Interviewer: The target is thymidylate kinase from Campylobacterales: MYIVFEGIDTVGKSTQIERIAKNFPDAIVTKEPGGTPLGKKIRKIVLDEGGIQPRSEILLFLADRAEHTESLIRPNLDKMILSDRSFISGIAYAHVHEKIEIEKLLELNRFATDSIFPDRIVLFTIDETTLKSRLGSKTSDAIEVRGIDYMMQVQQTMIDIVDSLGIDHIKIDAKLPIDEITQKIINYIKQG

The starting binder is: EPMTPDELFFQFRIMRYQLRELLRELRQNPDADSEETRRLRAEIRELRRILRELMREYEEAEE

Here is the predicted structure of the unmutated complex.
């Protein structure tokens, strides 16, 4: 069972994956980008402050996803796979940043993954007030406002994608207590 | 609470995107001495500082 965990930063995704993995000790825990040796090199290239054009960056993330899919996901589809992010993150960020049509990004991702998609999606959501509270203010008000606005746009794009795909999913309110979230996800995974 | 390498990576991408947008806005502002231009320049300087700090934190977190 190939399960992906999606959501913007600060929603507690990595914490929940760790807690869920303890309940499924044979599960494979992985992530995108950087879930392979090639993917780790790709992450370093992308972290260049200004050296990579946006379309090149998108293609590098697709290469990371292609490598991750063929080297780890495909060989283990008979097992439980818990992935921190997937093609949904890739599409949402690219759409918000570069205004590229979601359908075009989906087509590119169908190629990159050889149409291997998750069986289930766990999508974390957070309201703007809670997001602002969790980020803390280390920047000017203007930078904080722009950053929150971008993160909320990315989240809305993730929601729109997940609502349109027809893939089995659950939406999780990140404000809920940590133990309640864990139990909801475990119940979701076990129900079938 | 310190950010993980993954959190630092995605925060870097968001801040870099903001920097790119502000630089575009600055190029479109014809009045170099306006209050708006001064605010844009201040925000750009702050974003560059934040990006340098995020990269430093990322390199430290990978050790």
């Amino acid at each position: 069972m190939y399960i992906v965990f999606e959501g913007i930063d600060t929603v507690g995704k990595s914490t929940q994956i760790e807690r869920i993995a303890k309940n499924f000790p044979d599960a494979i825990v992985t992530k995108e980008p950087g879930g392979t040796p090639l993917g780790k090199k790709i992450r370093k290239i992308v972290l260049d402050e200004g050296g990579i054009q946006p379309r090149s960056e998108i293609l590098l993330f697709l290469a990371d996803r292609a490598e991750h899919t063929e080297s780890l996901i495909r060989p283990n589809l008979d097992k439980m796979i818990l992935s921190d992010r997937s093609f949904i993150s890739g599409i949402a960020y690219a759409h918000v940043h570069e205004k590229i049509e979601i359908e075009k990004l989906l087509e590119l991702n169908r190629f990159a993954t050889d149409s291997i998609f998750p069986d289930r999606i766990v999508l974390f959501t957070i309201d703007e007030t809670t997001l602002k509270s969790r980020l803390g203010s280390k920047t000017s008000d203007a930078i904080e406002v722009r950053g929150i606005d971008y993160m909320m746009q990315v989240q809305q794009t993730m929601i729109d994608i997940v609502d349109s795909l027809g893939i089995d999913h659950i939406k999780i309110d990140a404000k809920l207590p940590i133990d309640e979230i864990t139990q909801k996800i475990i119940n979701y995974i076990k129900q079938g | 609470e310190p950010m993980t390498p993954d959190e630092l990576f995605f925060q870097f991408r968001i801040m870099r995107y903001q920097l790119r947008e502000l630089l575009r806005e600055l190029r479109q502002n014809p009045d170099a001495d306006s209050e708006e231009t001064r605010r844009l320049r201040a925000e750009i300087r702050e974003l560059r500082r934040i990006l340098r700090e995020l990269m430093r934190e990322y390199e430290e977190a990978e050790e």

Designer: Every structure and outcome here is predicted rather than measured.

Interviewer: The first round makes M55L+Y58W in the binder's helix 2, where both residues rest against target L47. What do you predict for engagement?

Designer: Probably no change, so the starting binder remains the parent sequence. W58 keeps target L47 and adds target K44, while binder L55 only grazes that leucine. The gain and loss may cancel.

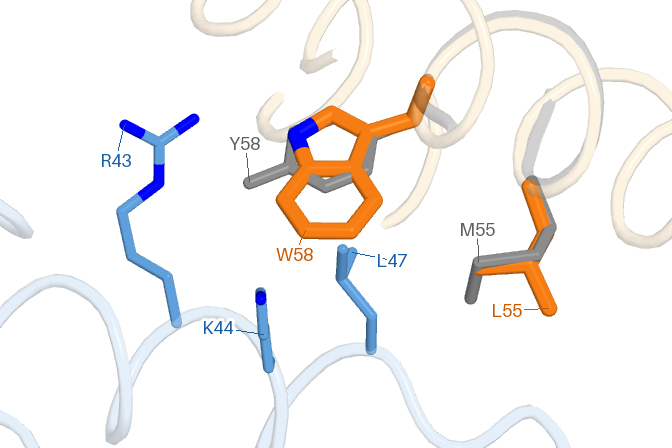
M55L+Y58W near target R43, K44 and L47, with old side chains gray, new ones orange and target residues blue. The close-ups each come from a single predicted structure, whose polar contacts are dashed; some don't hold up in repeat predictions, and the text doesn't count them.

Interviewer: In binder helix 1, Q11 hydrogen-bonds to target D9, and Y17 lies against target H97 and Y150. How does Q11H+Y17L stack up against the parent sequence?

Designer: Roughly level in predicted binding, so it is set aside. H11 makes a backbone hydrogen bond with target D9, and L17 meets the same two target rings, apparently standing in adequately for tyrosine.

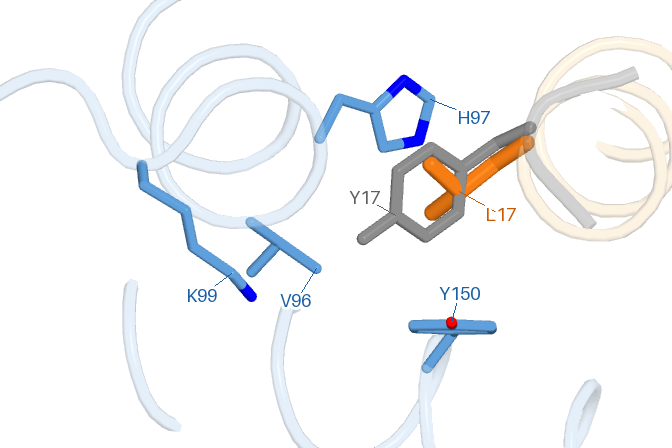
Y17L beside target V96, H97 and Y150.

Interviewer: Is R13L+Y17F an improvement? Binder R13, on helix 1, forms a salt bridge with target E57 and touches target F61, while Y17 meets those two rings.

Designer: Yes, a predicted improvement, and it becomes the parent sequence. F17 keeps both ring contacts, L13 only brushes the target, and binder R48 and R52 now reach target E49. Shedding a hydroxyl while keeping the ring may suit position 17, but neither mutation can be credited separately.

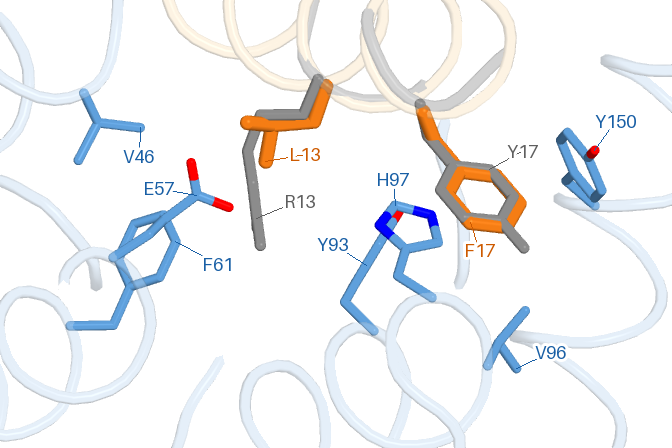
R13L+Y17F among target E57, F61, H97 and Y150.

Interviewer: What does R20K+R49Q do to engagement? Binder R20, on helix 1, bonds to target E57 and the backbone of target I52. R49, on helix 2, has no lasting contact.

Designer: Probably nothing, and the parent sequence stays. K20 loses both bonds and Q49 remains unengaged, which suggests those bonds are dispensable.

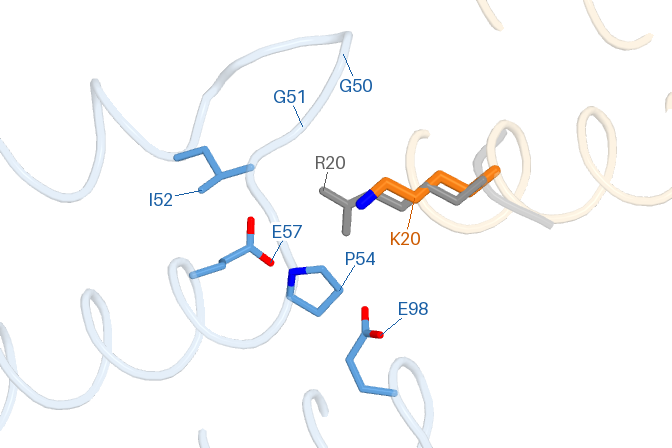
R20K near target I52, E57 and E98.

Interviewer: Binder M15, on helix 1, touches target I143, and L51, on helix 2, grazes target E49. How does M15V+L51R compare?

Designer: It is predicted to fall behind and is dropped. Neither new residue holds a target contact. Valine may be too short and favors helices less, while arginine may disturb hydrophobic packing. Either could be responsible.

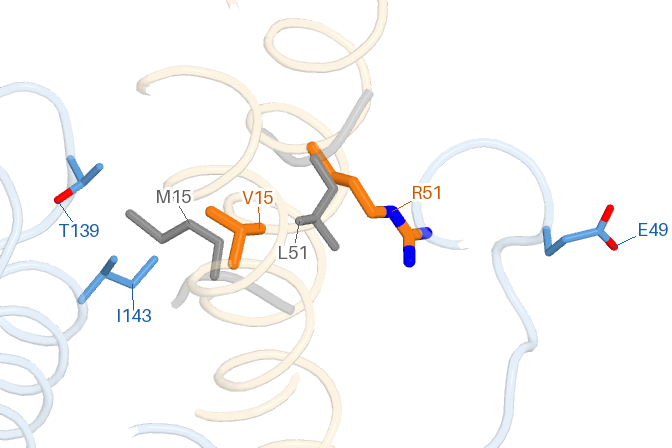
M15V+L51R with target E49, T139 and I143.

Interviewer: Does I14K+E59D improve on the parent sequence? Binder I14, on helix 1, sits against target G147 and M151, while E59, on helix 2, has no regular partner.

Designer: Yes, by prediction, and both mutations carry forward. K14 keeps those contacts and adds target Y150, and D59 forms a salt bridge with target K44. Lysine's long carbon chain can lie along an aromatic ring, so packing, the new charge pair or both may help.

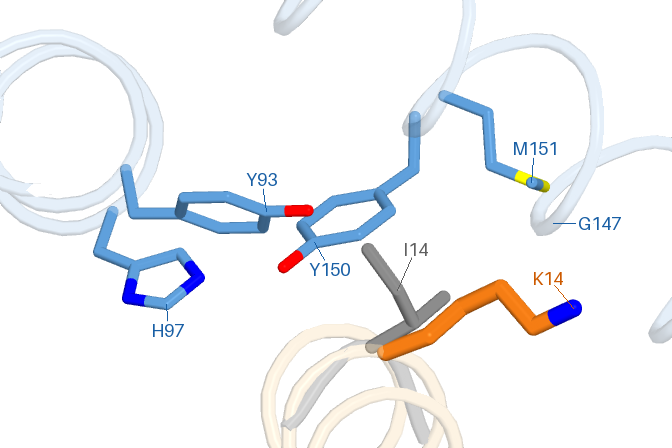
I14K beside target G147, Y150 and M151.

Interviewer: Predict the consequence of F12S+L13E in helix 1. Binder F12 covers target L47 and D48, and L13 lightly meets target V46, H97 and Y150.

Designer: Probably far weaker engagement, so it is discarded. The binder cannot be placed reliably, leaving no contacts to interpret. Removing an aromatic side chain and putting a charge near hydrophobic residues are both plausible causes.

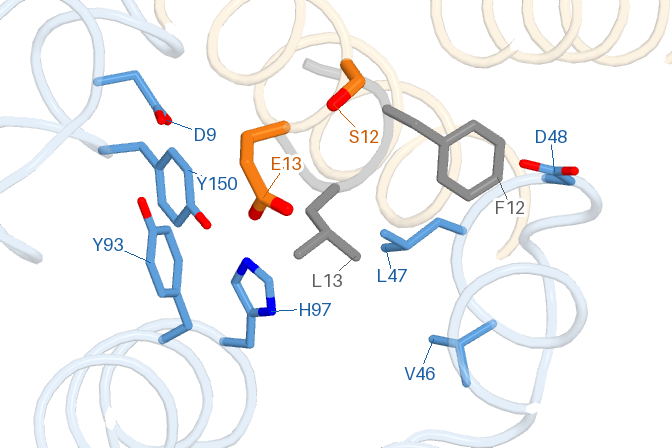
F12S+L13E with target V46, L47, D48 and H97.

Interviewer: In binder helix 2, E43 pairs with target R146, and M55 skims target L47, D48 and E49. Where does E43Q+M55V stand?

Designer: About level in the predictions, so it is not kept. V55 settles against target L47. Q43 loses the salt bridge, but binder E25 picks up target R146, perhaps compensating.

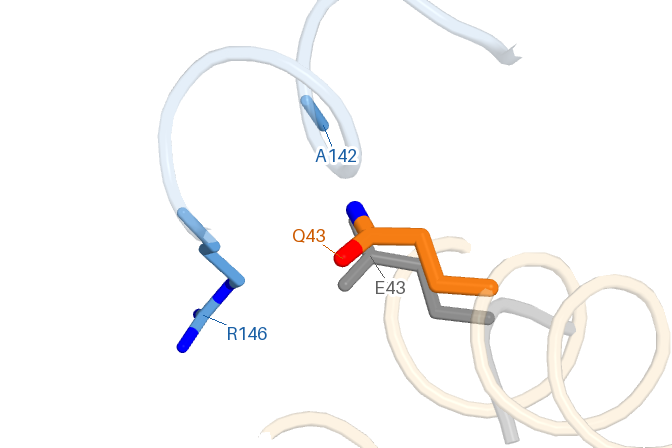
E43Q near target A142 and R146.

Interviewer: Is L19R+D59W a step forward? Binder L19, on helix 1, grazes target E49, and D59 pairs with target K44.

Designer: No, it is predicted to be roughly equal, and the parent sequence stands. R19 finds no stable partner. W59 lies against target K44 and L47, so packing may replace the lost charge pair.

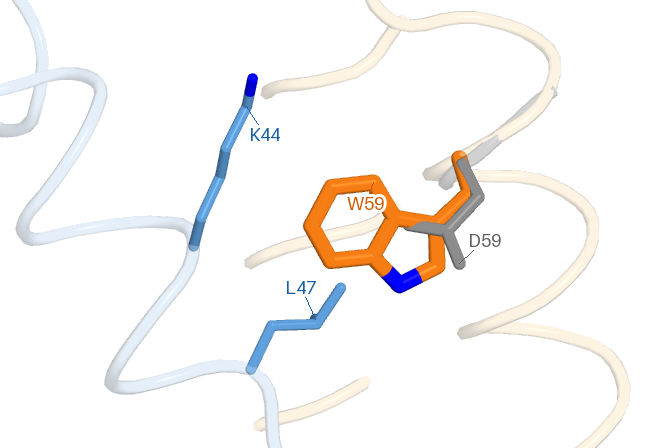
D59W beside target K44 and L47.

Interviewer: What follows from F10L+Q18V in helix 1? Binder F10 contacts target D9, P33, R85 and Y93. Q18 touches target I143 and R146 and hydrogen-bonds to both.

Designer: Probably unchanged engagement, so neither is retained. L10 keeps target D9 and Y93, and V18 leans on target R146 without hydrogen bonds. Smaller hydrophobic residues seem tolerated, at least together.

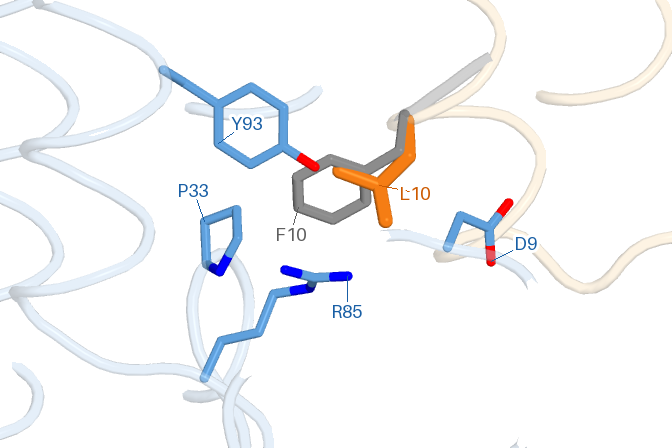
F10L among target D9, P33, R85 and Y93.

Interviewer: How does L13R+M55L measure up? Binder L13 only brushes target V46, H97 and Y150, as M55 does target L47 through E49.

Designer: Roughly level in modelled binding, leaving the parent sequence in place. R13 regains its salt bridge to target E57 and touches target F61 and Y93, while L55 meets target L47. The cost of partly burying a charge may offset these contacts. This also hints that Y17F matters more than R13L in their shared gain.

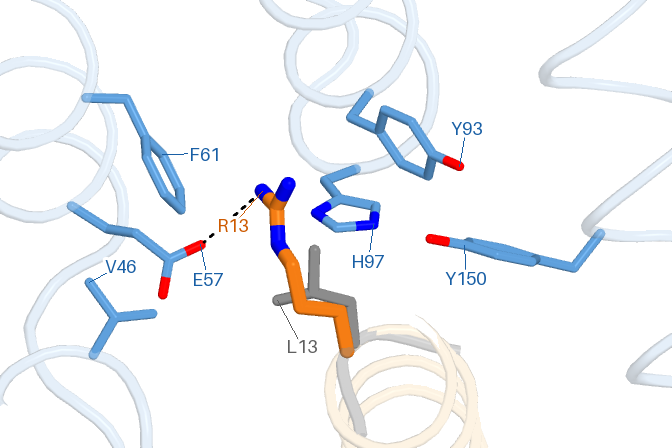
L13R near target E57, F61 and Y93.

Interviewer: In binder helix 2, L47 touches target I143. Y58 hydrogen-bonds to target R43 and rests on the target's own L47. Is L47W+Y58E an improvement?

Designer: No, a large predicted step backward, and it is dropped. The binder shifts position, W47 loses its hold on the target, and E58 only skims target K31 and R43. Tryptophan may be too bulky, or losing the ring at 58 may loosen that end.

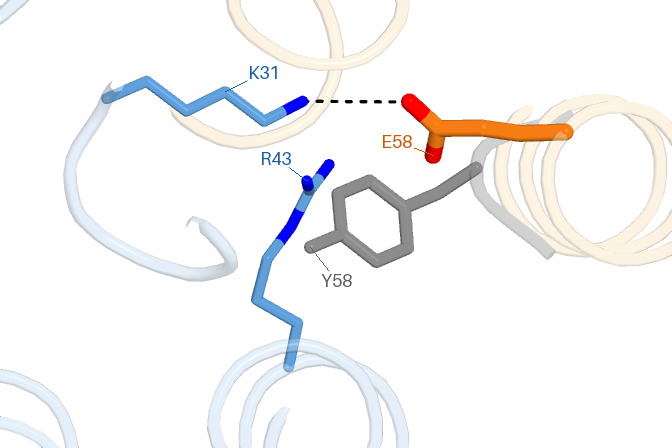
Y58E near target K31 and R43, with the old binder laid onto the new pose.

Interviewer: What do you expect from F12W+R48K? Binder F12 lies on target L47 and D48, and R48, on helix 2, pairs with target E49.

Designer: Probably no change in engagement, so the parent sequence stays. W12 covers target V46 and L47, while K48 loses the salt bridge. Another aromatic seems acceptable at 12, and the bridge appears optional.

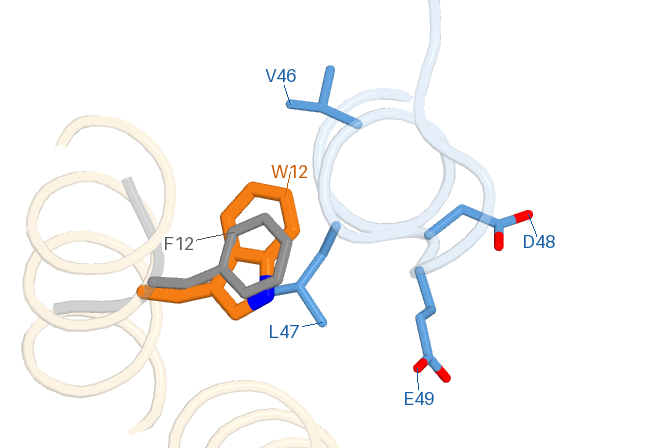
F12W beside target V46, L47, D48 and E49.

Interviewer: How does L13F+R16H fare against the parent sequence? Binder L13 has only its glancing contacts. R16, a helical turn away, hydrogen-bonds to the target backbone at V46 and D48, touches target E49 and pairs with target E57.

Designer: Behind it in predicted binding, so it is discarded. F13 fits against target E57, F61, Y93 and H97, but H16 engages only target E49. Histidine is shorter and mostly neutral, so losing arginine's network may outweigh the added packing, though the two effects are not separated.

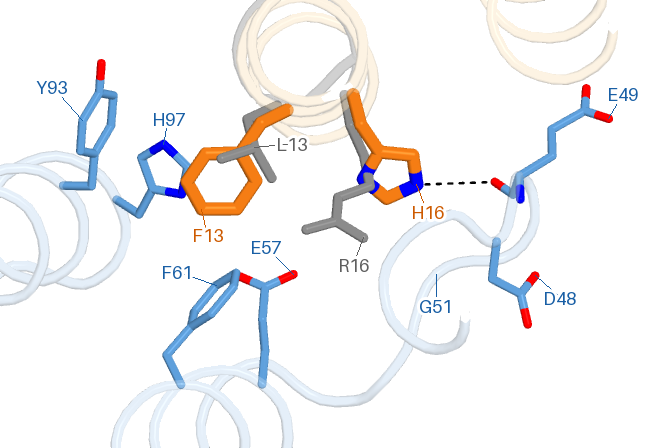
L13F+R16H among target D48, E49, E57 and F61.

Interviewer: Does Q18I+E43Q improve matters? Binder Q18 hydrogen-bonds to target R146 and the backbone of target I143, and E43 pairs with that same arginine.

Designer: Yes, a predicted improvement, and this is the new parent sequence. I18 lies against target R146, which now forms salt bridges with binder E21 and E25, while Q43 makes only faint contact. The arginine may favor a hydrophobic neighbor for its stem and acids for its tip. Earlier pairs containing E43Q or Q18V come out level, pointing toward isoleucine or this combination without proving either.

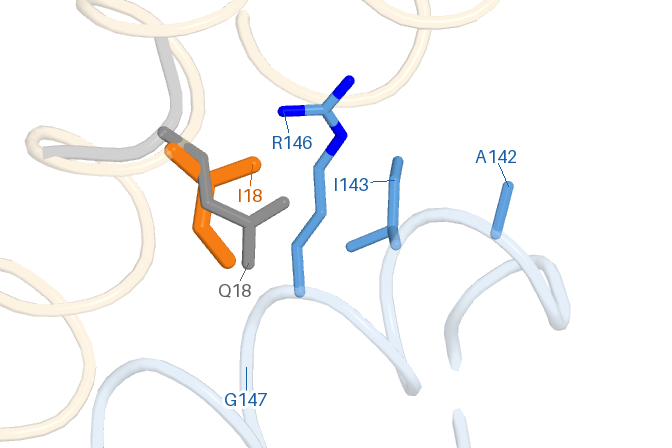
Q18I near target I143, R146 and G147.

Interviewer: Predict the effect of Q11H+F17I. Binder Q11 now just grazes target D9, and F17 contacts target V96, H97 and Y150.

Designer: Probably weaker engagement, so it is not kept. H11 remains marginal, and I17 loses target V96. Since Q11H also appears in a level pair, replacing the flat ring with a branched side chain is the likelier cause.

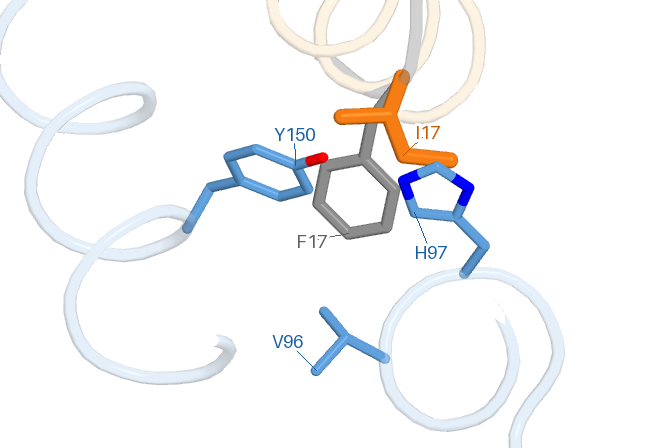
F17I beside target V96, H97 and Y150.

Interviewer: Binder E21, on helix 1, pairs with target R146, and binder E57, on helix 2, has no lasting contact. How does E21Q+E57A compare?

Designer: Roughly level by prediction, so the parent sequence holds. Q21 hydrogen-bonds to target R146 and A57 stays unengaged. A neutral polar partner may suffice while binder E25 supplies the charge.

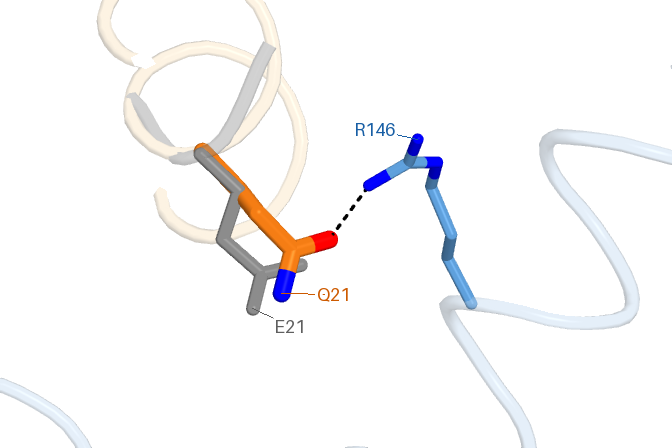
E21Q next to target R146.

Interviewer: Is L47A+E62M an advance? In helix 2, binder L47 touches target I143, and E62 pairs with target R43.

Designer: No, it is predicted to be about equal and is set aside. A47 scarcely reaches target I143 and M62 loses the salt bridge. Binder M15 regains contact with target I143, possibly making up for the smaller side chain.

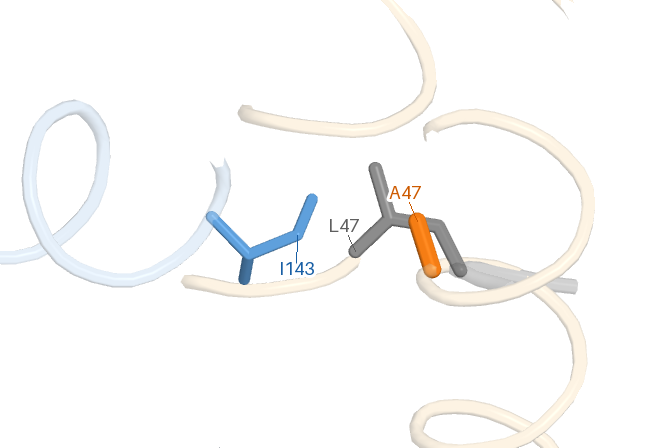
L47A beside target I143.

Interviewer: Which design is best overall?

Designer: The one carrying R13L+I14K+Y17F+Q18I+E43Q+E59D. It is predicted to be far better than the start, with a confidently modelled interface: EPMTPDELFFQFLKMRFILRELLRELRQNPDADSEETRRLRAQIRELRRILRELMREYDEAEE

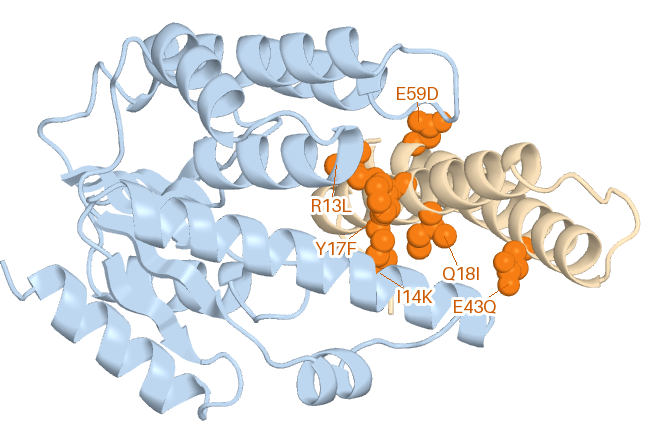
The final complex, with the target pale blue, the binder pale orange and side chains differing from the start as orange spheres.

Interviewer: What does this target want from a binder?

Designer: The predictions favor an aromatic face on binder helix 1. F9 and F12 cover the patch around target L47, F10 meets target P33 and Y93, and F17 meets target V96, H97 and Y150. Tryptophan at 12 and leucine at 10 appear tolerable, and 13 accepts leucine or arginine. Binder R16 seems worth keeping for its bonds to the target backbone and target E57. Binder D6 pairs with target K31 and R43, though it and F9 are never varied.

They also favor binder K14 against target Y150, and I18 against target R146 with polar or acidic partners at 21 and 25. On helix 2, binder E46 bonds to target S140, an aromatic at 58 covers target L47, and D59 pairs with target K44, although individual salt bridges often look replaceable.

The predictions disfavor F12S+L13E and L47W+Y58E most strongly, followed by M15V+L51R, L13F+R16H and Q11H+F17I. Each warning applies to the pair, but together they argue against stripping away aromatic contacts, shortening binder R16 or putting charges at the hydrophobic positions 51 and 58.